Client: The target is an RNase A-like domain-containing protein from Streptomyces, or possibly one domain of it. Where does my minibinder sit?

Target sequence: MNKHVGLTDEQLAMRLRDELKKTPTEYPEDRPPPKNGQEPTKWKYGQPKIGNASTFPDMDTAQKATQYNIDNNGEAIEEWLRSGPEPGKAEPFTSDSTPYGATGRNIDKEHLQKSDFPADKAETVHGVRTELVYDPDLDPPFTVLSSMPVK

Starting binder: LRARDFDALMLFTPEGIYIVRRMKERAPDGKARFKVFGPLPAGATAADLKKNIQIIDVSDDATVDEVARAIGIDPADVLGHLSFRKPR

Modelled complex:
Amino acid sequence: MNKHVGLTDEQLAMRLRDELKKTPTEYPEDRPPPKNGQEPTKWKYGQPKIGNASTFPDMDTAQKATQYNIDNNGEAIEEWLRSGPEPGKAEPFTSDSTPYGATGRNIDKEHLQKSDFPADKAETVHGVRTELVYDPDLDPPFTVLSSMPVK
Amino acid sequence: LRARDFDALMLFTPEGIYIVRRMKERAPDGKARFKVFGPLPAGATAADLKKNIQIIDVSDDATVDEVARAIGIDPADVLGHLSFRKPR
Repeated sequence: MNKHVGLTDEQLAMRLRDELKKTPTEYPEDRPPPKNGQEPTKWKYGQPKIGNASTFPDMDTAQKATQYNIDNNGEAIEEWLRSGPEPGKAEPFTSDSTPYGATGRNIDKEHLQKSDFPADKAETVHGVRTELVYDPDLDPPFTVLSSMPVK
Repeated sequence: LRARDFDALMLFTPEGIYIVRRMKERAPDGKARFKVFGPLPAGATAADLKKNIQIIDVSDDATVDEVARAIGIDPADVLGHLSFRKPR
């Protein structure tokens, strides 16, 4: 949640880059072939671990959009709960829009395929994705684990 | 905002996020009972919810500051909060 509120486009770009998978490609030349504890000097970056980075503009929008998403998915959530979900399992729920207009800014991972990462690829989005975790002790029997703007 | 007004509360602190969730059962003395998860790291997963769990009992009239104190958080460290209700 705290990484999903109030970030600039540059901060979103940095977050996606920080989540990139990386593979070592080079080690210090003054050492024999790699062994435990030796740090590489170069890395190959793969695709990000996460599919996007997004941010709500402020806490008020985060609260309103998330509450709307829970309300709008009420029937789907009830069906999920009736299905007998495994405790501790996360389940995503999404609304394509809210009554509050734009929900935030977003950068998709395809804009990170190279080491160059211009923040100008950020876009305004209107949807919200909220992850719930089943917990039968709670009323209602789930916890909101995360919520983020989405396309 | 009072404890009776939310089913879920998120407290943002320098140590991380605390998630405060209403339990089905009240305390024997009639106070509201909440399960508290946290502090949670940035990018917490469902597995992180199991690591730090406590139970608190507070009056229905408890303020956010009183909830924070019941958890053991200095209210001055609460940088912000979100509150949610059950779905409609």

Consultant: It covers the target's N-terminus, a helix running through Met59, Gln63 and Ile70, and the loop and strands from Val133 to Leu145. Every structure and outcome here is a computed prediction, unconfirmed by experiment.

Client: All swaps are in the binder. What about phenylalanine 12 to valine, leucine 49 to methionine and phenylalanine 84 to threonine?

Consultant: That mutant is predicted to bind worse than the start. The smaller side chains lose Phe12's contacts with target Met1, Asn2 and Met59, and Phe84's with target Thr66 and Gln67. Residue 49 leaves target Val133 and Leu145 for Thr143. Any of these swaps could be responsible.

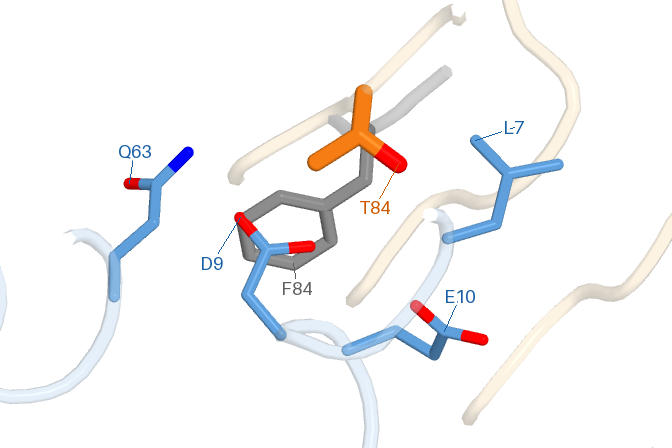
Phenylalanine 84 to threonine near target Leu7, Asp9, Glu10 and Gln63, with the old binder overlaid on the new pose (old side chain gray, new orange, target blue). Only one of the repeated predictions is pictured each time, with dashes for its possible hydrogen bonds; the text counts only contacts that most of the models share.

Client: Isoleucine 17 to asparagine, alanine 44 to glycine and phenylalanine 84 to tyrosine?

Consultant: Predicted affinity decreases sharply, and the model cannot place the binder reliably. Ile17 had rested against target Met1, Ala44 had grazed Leu145, and Phe84 had lain on the helix. Added polarity at 17 or 84 may be costly, but the cause is unresolved.

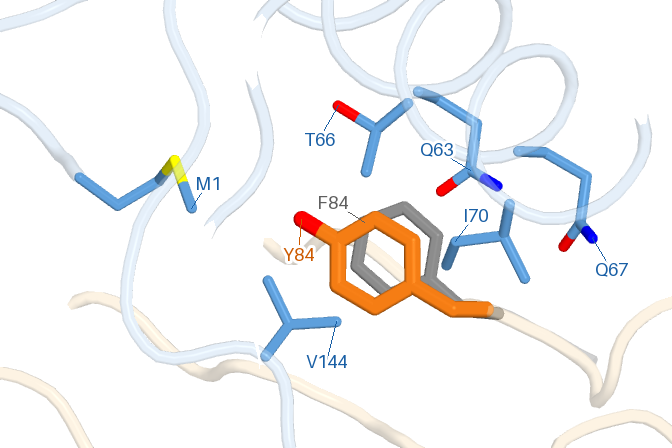
Phenylalanine 84 to tyrosine, with target Gln63, Thr66, Gln67 and Ile70.

Client: Methionine 23 to leucine alone?

Consultant: It scores below the start, which remains the running best. Met23 only brushes target Asp137, Leu138 and Asp139, while leucine packs against Asp137. Those contacts don't explain the loss.

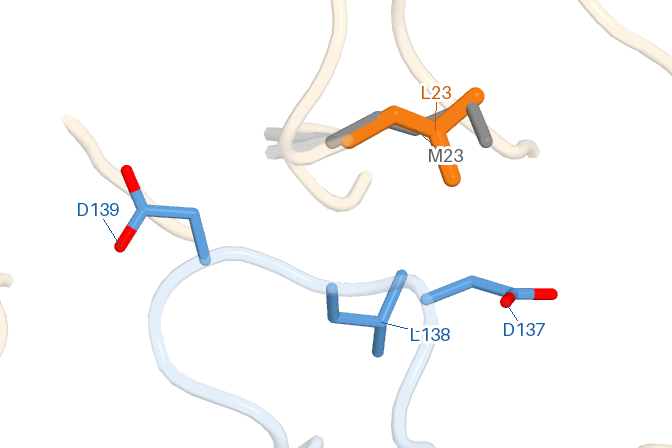
Methionine 23 to leucine, with target Asp137, Leu138 and Asp139.

Client: Serine 59 to proline, histidine 81 to glutamine and leucine 82 to methionine?

Consultant: A predicted gain, and this mutant becomes the running best. Met82 keeps leucine's contacts with target Met59 and Gln63 and also reaches Met1 and Ala62. Gln81 only skims the helix, and the binder's Pro59 makes no lasting contact. A longer, flexible side chain at 82 may help, though the swaps share the credit.

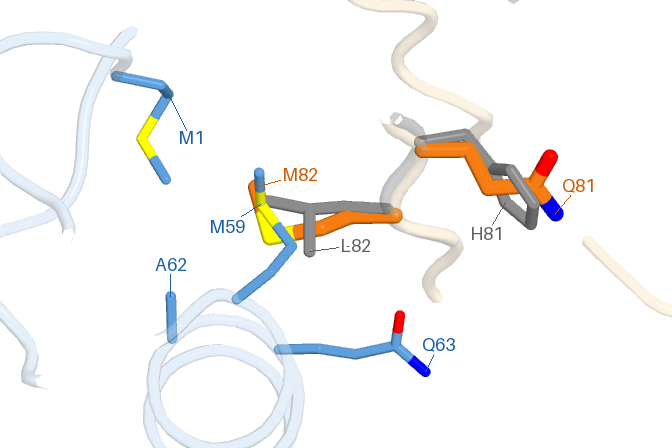
Leucine 82 to methionine and histidine 81 to glutamine, with target Met1, Met59, Ala62 and Gln63.

Client: Methionine 23 to phenylalanine with lysine 24 to histidine?

Consultant: Predicted affinity decreases. Residue 23 still touches target Asp137. His24 keeps the backbone pairing with Asp137, but loses lysine's hydrogen bond to the target's Pro136 backbone and its packing on Leu138 and Asp139. A long, positive side chain probably suits this acidic loop better.

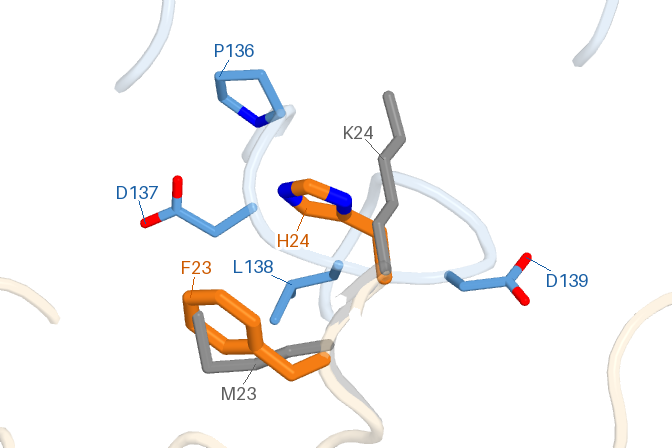
Lysine 24 to histidine and methionine 23 to phenylalanine, with target Pro136 through Asp139.

Client: Glycine 43 to tyrosine, leucine 49 to asparagine and methionine 82 to glutamate?

Consultant: This mutant is far less likely to bind, by the model, and no dependable pose emerges. Leu49 had covered target Val133 and Leu145, and Met82 a patch around Met59 and Ala62, surfaces unlikely to welcome an amide or a charge. Tyrosine also adds bulk where glycine was close to target Lys3.

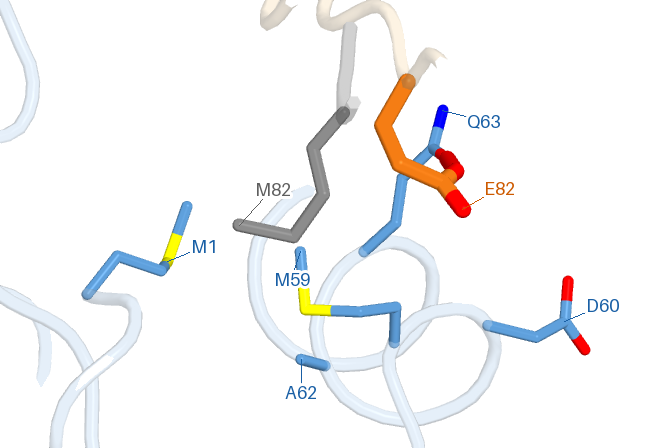
Methionine 82 to glutamate, with target Met59, Asp60, Ala62 and Gln63.

Client: Methionine 10 to phenylalanine, phenylalanine 34 to leucine and serine 83 to alanine?

Consultant: It scores level with the running best, which stays. Phe10 meets target Met1 and Val144 as methionine did, and residue 34 stays off the interface. Residue 83 bonds to target Gln63 through its backbone, which alanine can do too.

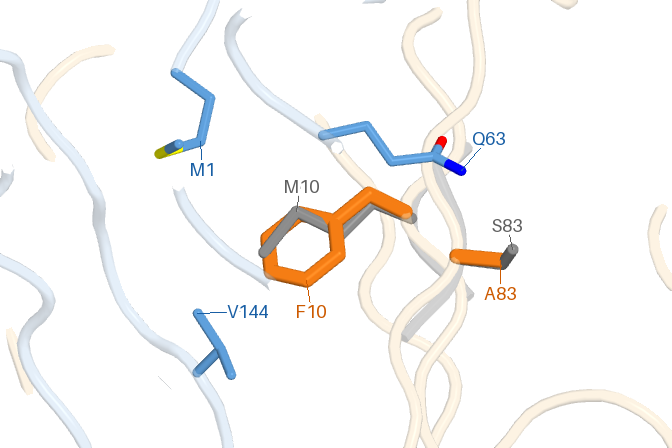
Methionine 10 to phenylalanine and serine 83 to alanine, with target Met1, Gln63 and Val144.

Client: Arginine 21 to histidine?

Consultant: Predicted affinity increases, making this the running best. Histidine retains the packing on target Leu138 and Thr143 and the hydrogen bond to the Phe142 backbone, and it packs against Pro140 where arginine had bonded to the backbone. The binder's Phe37 gains target Leu138, while its Ile19 loses Thr143. A compact side chain may fit this loop more comfortably.

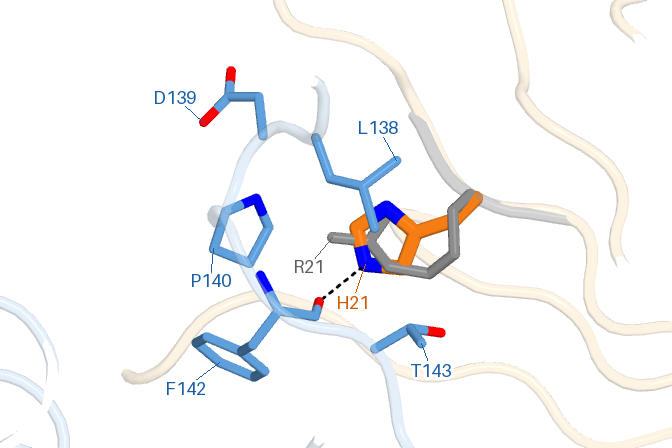
Arginine 21 to histidine, with target Leu138, Pro140, Phe142 and Thr143.

Client: Alanine 8 to glutamate and lysine 86 to phenylalanine?

Consultant: The pair is predicted to bind better, and both carry forward. Alanine had no consistent contact, whereas Glu8 hydrogen-bonds to target Thr143 and the Val144 backbone. Lys86 touched only target Pro140; Phe86 adds Ile70, Phe142 and Val144, a greasy cluster well suited to an aromatic ring. The binder's Arg88 also engages target Asp139. Either swap, or both, could drive the gain.

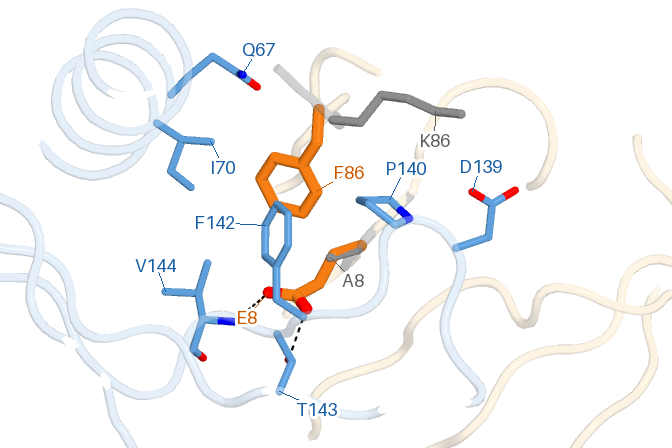
Lysine 86 to phenylalanine and alanine 8 to glutamate, with target Ile70, Pro140, Phe142, Thr143 and Val144.

Client: And glutamate 8 to arginine?

Consultant: A large predicted loss. Arginine gives up the bonds to target Thr143 and Val144 and binds the backbone of Asp139, Pro140 and Phe142 instead. The binder's His21 loses its hold on Pro140 and Phe142, so the two apparently compete for the same backbone oxygens. Glu8 stays.

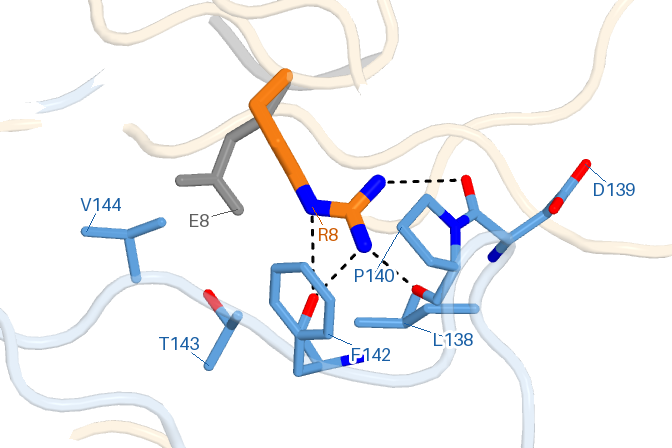
Glutamate 8 to arginine, with target Asp139, Pro140, Phe142, Thr143 and Val144.

Client: Methionine 10 to histidine, phenylalanine 12 to aspartate and methionine 82 to glutamine?

Consultant: Predicted affinity holds steady, so none is kept. His10 still rests on target Val144. Asp12 trades packing on target Asn2 and Met59 for a hydrogen bond to Asn2. Gln82 loses target Ala62 but keeps Met59 and Gln63, suggesting that a long, uncharged polar side chain can serve there.

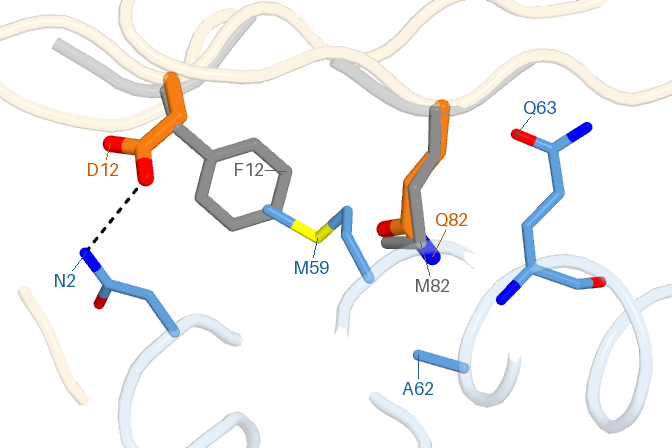
Methionine 82 to glutamine and phenylalanine 12 to aspartate, with target Asn2, Met59, Ala62 and Gln63.

Client: Methionine 10 to phenylalanine, methionine 23 to leucine and lysine 35 to alanine?

Consultant: The model sees no real difference. Ala35 forfeits salt bridges to target Asp135 and Asp137, while Phe10 adds target Met1 and Leu23 adds Leu138. The new packing may compensate, or the bridges may be worth little. Leu23's earlier predicted cost is not evident in this setting.

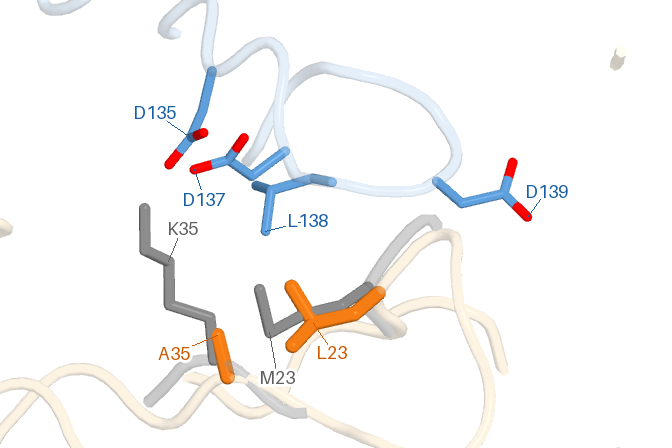
Methionine 23 to leucine and lysine 35 to alanine, with target Asp135, Asp137 and Leu138.

Client: Leucine 49 to serine, methionine 82 to serine and phenylalanine 84 to threonine?

Consultant: That scores far below the running best. Ser49 lets go of target Val133 and Leu145, and Ser82 and Thr84 hardly reach the target helix. Small polar side chains probably leave these surfaces uncovered, though their separate costs are unknown.

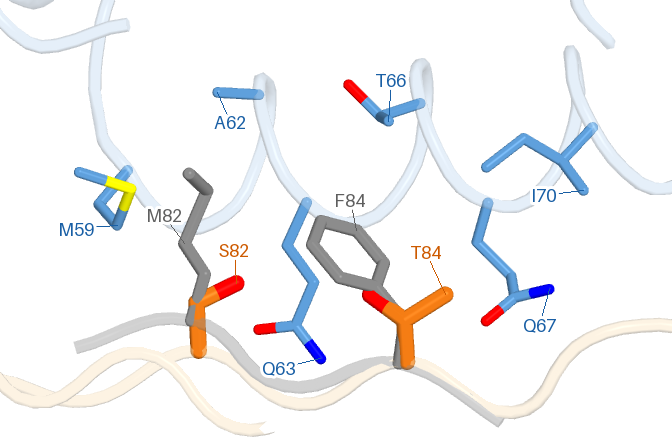
Methionine 82 to serine and phenylalanine 84 to threonine, with target Met59, Gln63, Gln67 and Ile70.

Client: Proline 87 to arginine?

Consultant: Predicted binding is essentially unchanged. Proline lies against target Ile70 and arginine finds no stable partner, so that contact looks dispensable.

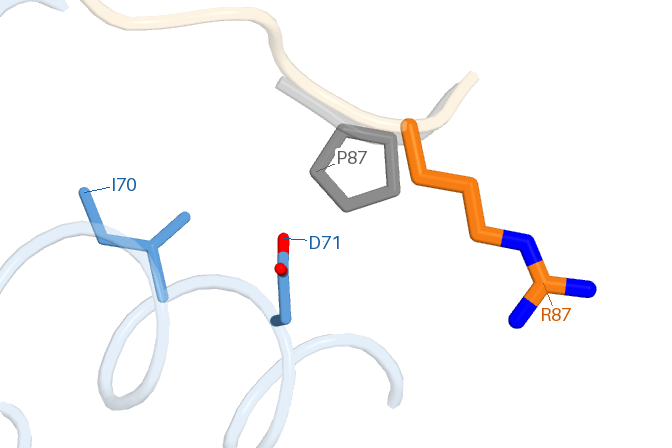
Proline 87 to arginine, with target Ile70 and Asp71.

Client: Lysine 35 to arginine?

Consultant: It ties with the running best in the model. Arginine preserves the salt bridges to target Asp135 and Asp137 and the contact with Leu138, so either positive side chain seems adequate.

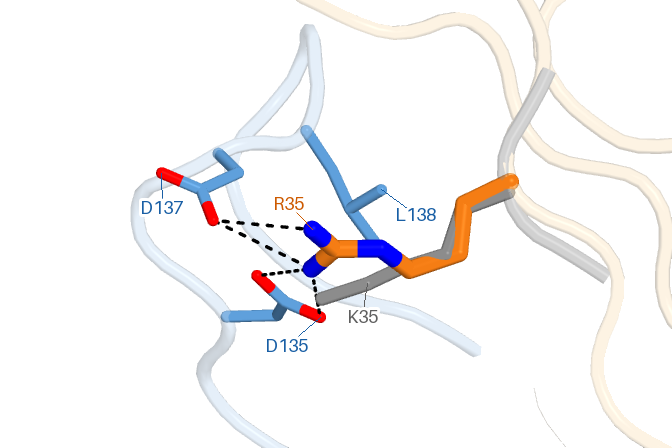
Lysine 35 to arginine, with target Asp135, Asp137 and Leu138.

Client: Histidine 21 to serine, threonine 45 to aspartate and methionine 82 to leucine?

Consultant: Neither a predicted gain nor a loss. Ser21 drops the bonds to the target loop's backbone, but keeps Leu138 and bonds to Thr143. Residue 45 still only grazes target Leu145, and Leu82 covers the same residues as methionine. Neither His21 nor Met82 seems uniquely required.

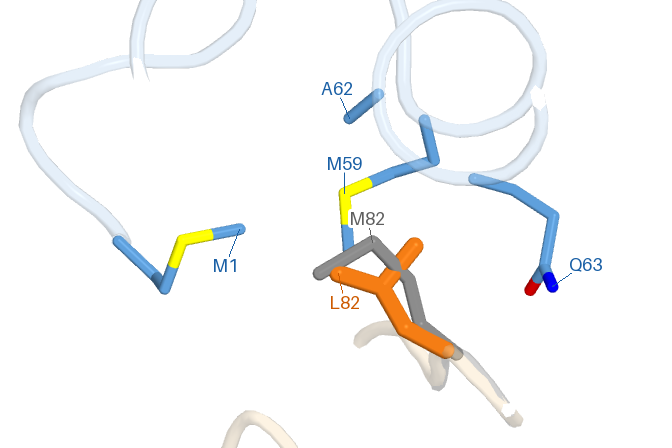
Methionine 82 to leucine, with target Met59, Ala62 and Gln63.

Client: Alanine 46 to glutamine?

Consultant: Predicted affinity stays about the same. Both side chains only brush target Gly88, Val133 and Leu145, and glutamine's extra reach to Ala90 is just as faint.

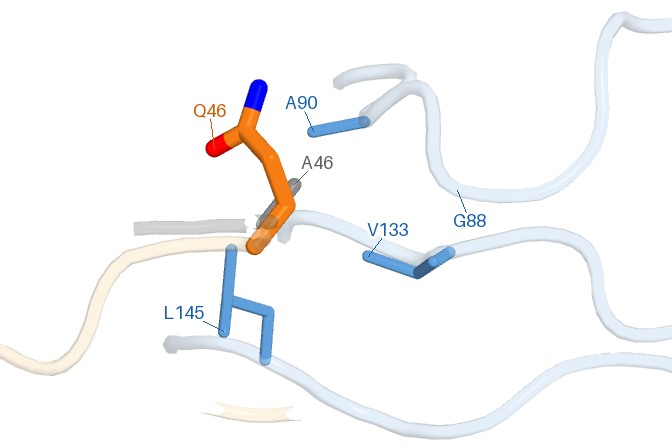
Alanine 46 to glutamine, with target Gly88, Ala90, Val133 and Leu145.

Client: Phenylalanine 12 to serine?

Consultant: It is predicted to bind about equally well. Serine replaces packing on target Asn2 and Met59 with a hydrogen bond to Asn2, so the ring appears unnecessary in this design.

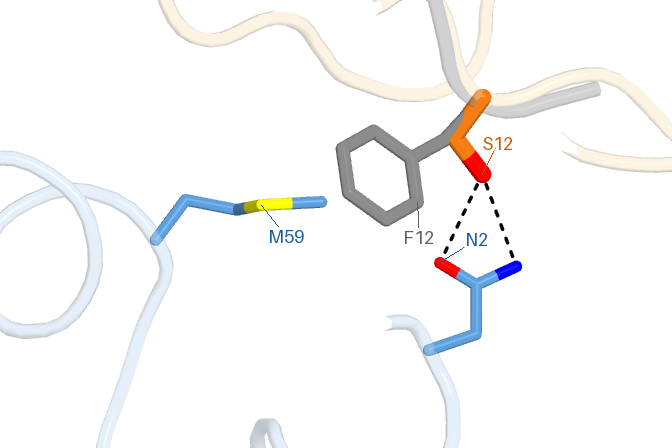
Phenylalanine 12 to serine, with target Asn2 and Met59.

Client: Which design comes out best overall?

Consultant: The one carrying Glu8, His21, Pro59, Gln81, Met82 and Phe86. It is predicted to bind far better than the start, with a confidently modelled interface.

Final binder: LRARDFDELMLFTPEGIYIVHRMKERAPDGKARFKVFGPLPAGATAADLKKNIQIIDVPDDATVDEVARAIGIDPADVLGQMSFRFPR

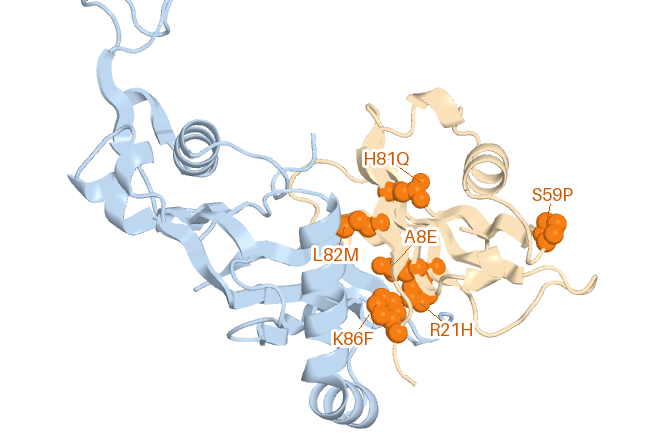
The whole final complex, target pale blue and binder pale orange, with side chains that differ from the start as orange spheres.

Client: So what does this target want from a binder?

Consultant: The predictions favor a close fit along the target's Asp135 to Val144 stretch. That means glutamate at binder position 8 for target Thr143 and Val144, a compact polar residue at 21, lysine at 24 along the acidic loop, and phenylalanine at 86 in the hydrophobic cluster.

On either side, they favor Leu49 over target Val133 and Leu145, and Phe84 plus a sizable uncharged residue at 82 against the target helix. Every mutant altering 49 or 84 scores lower, though always with other swaps present. Binder positions 10, 12, 35, 46 and 87 look tolerant.

The predictions argue against arginine at 8 above all, and more tentatively against replacing Met23 or Lys24, a negative charge at 82, and small polar residues at 49, 82 and 84.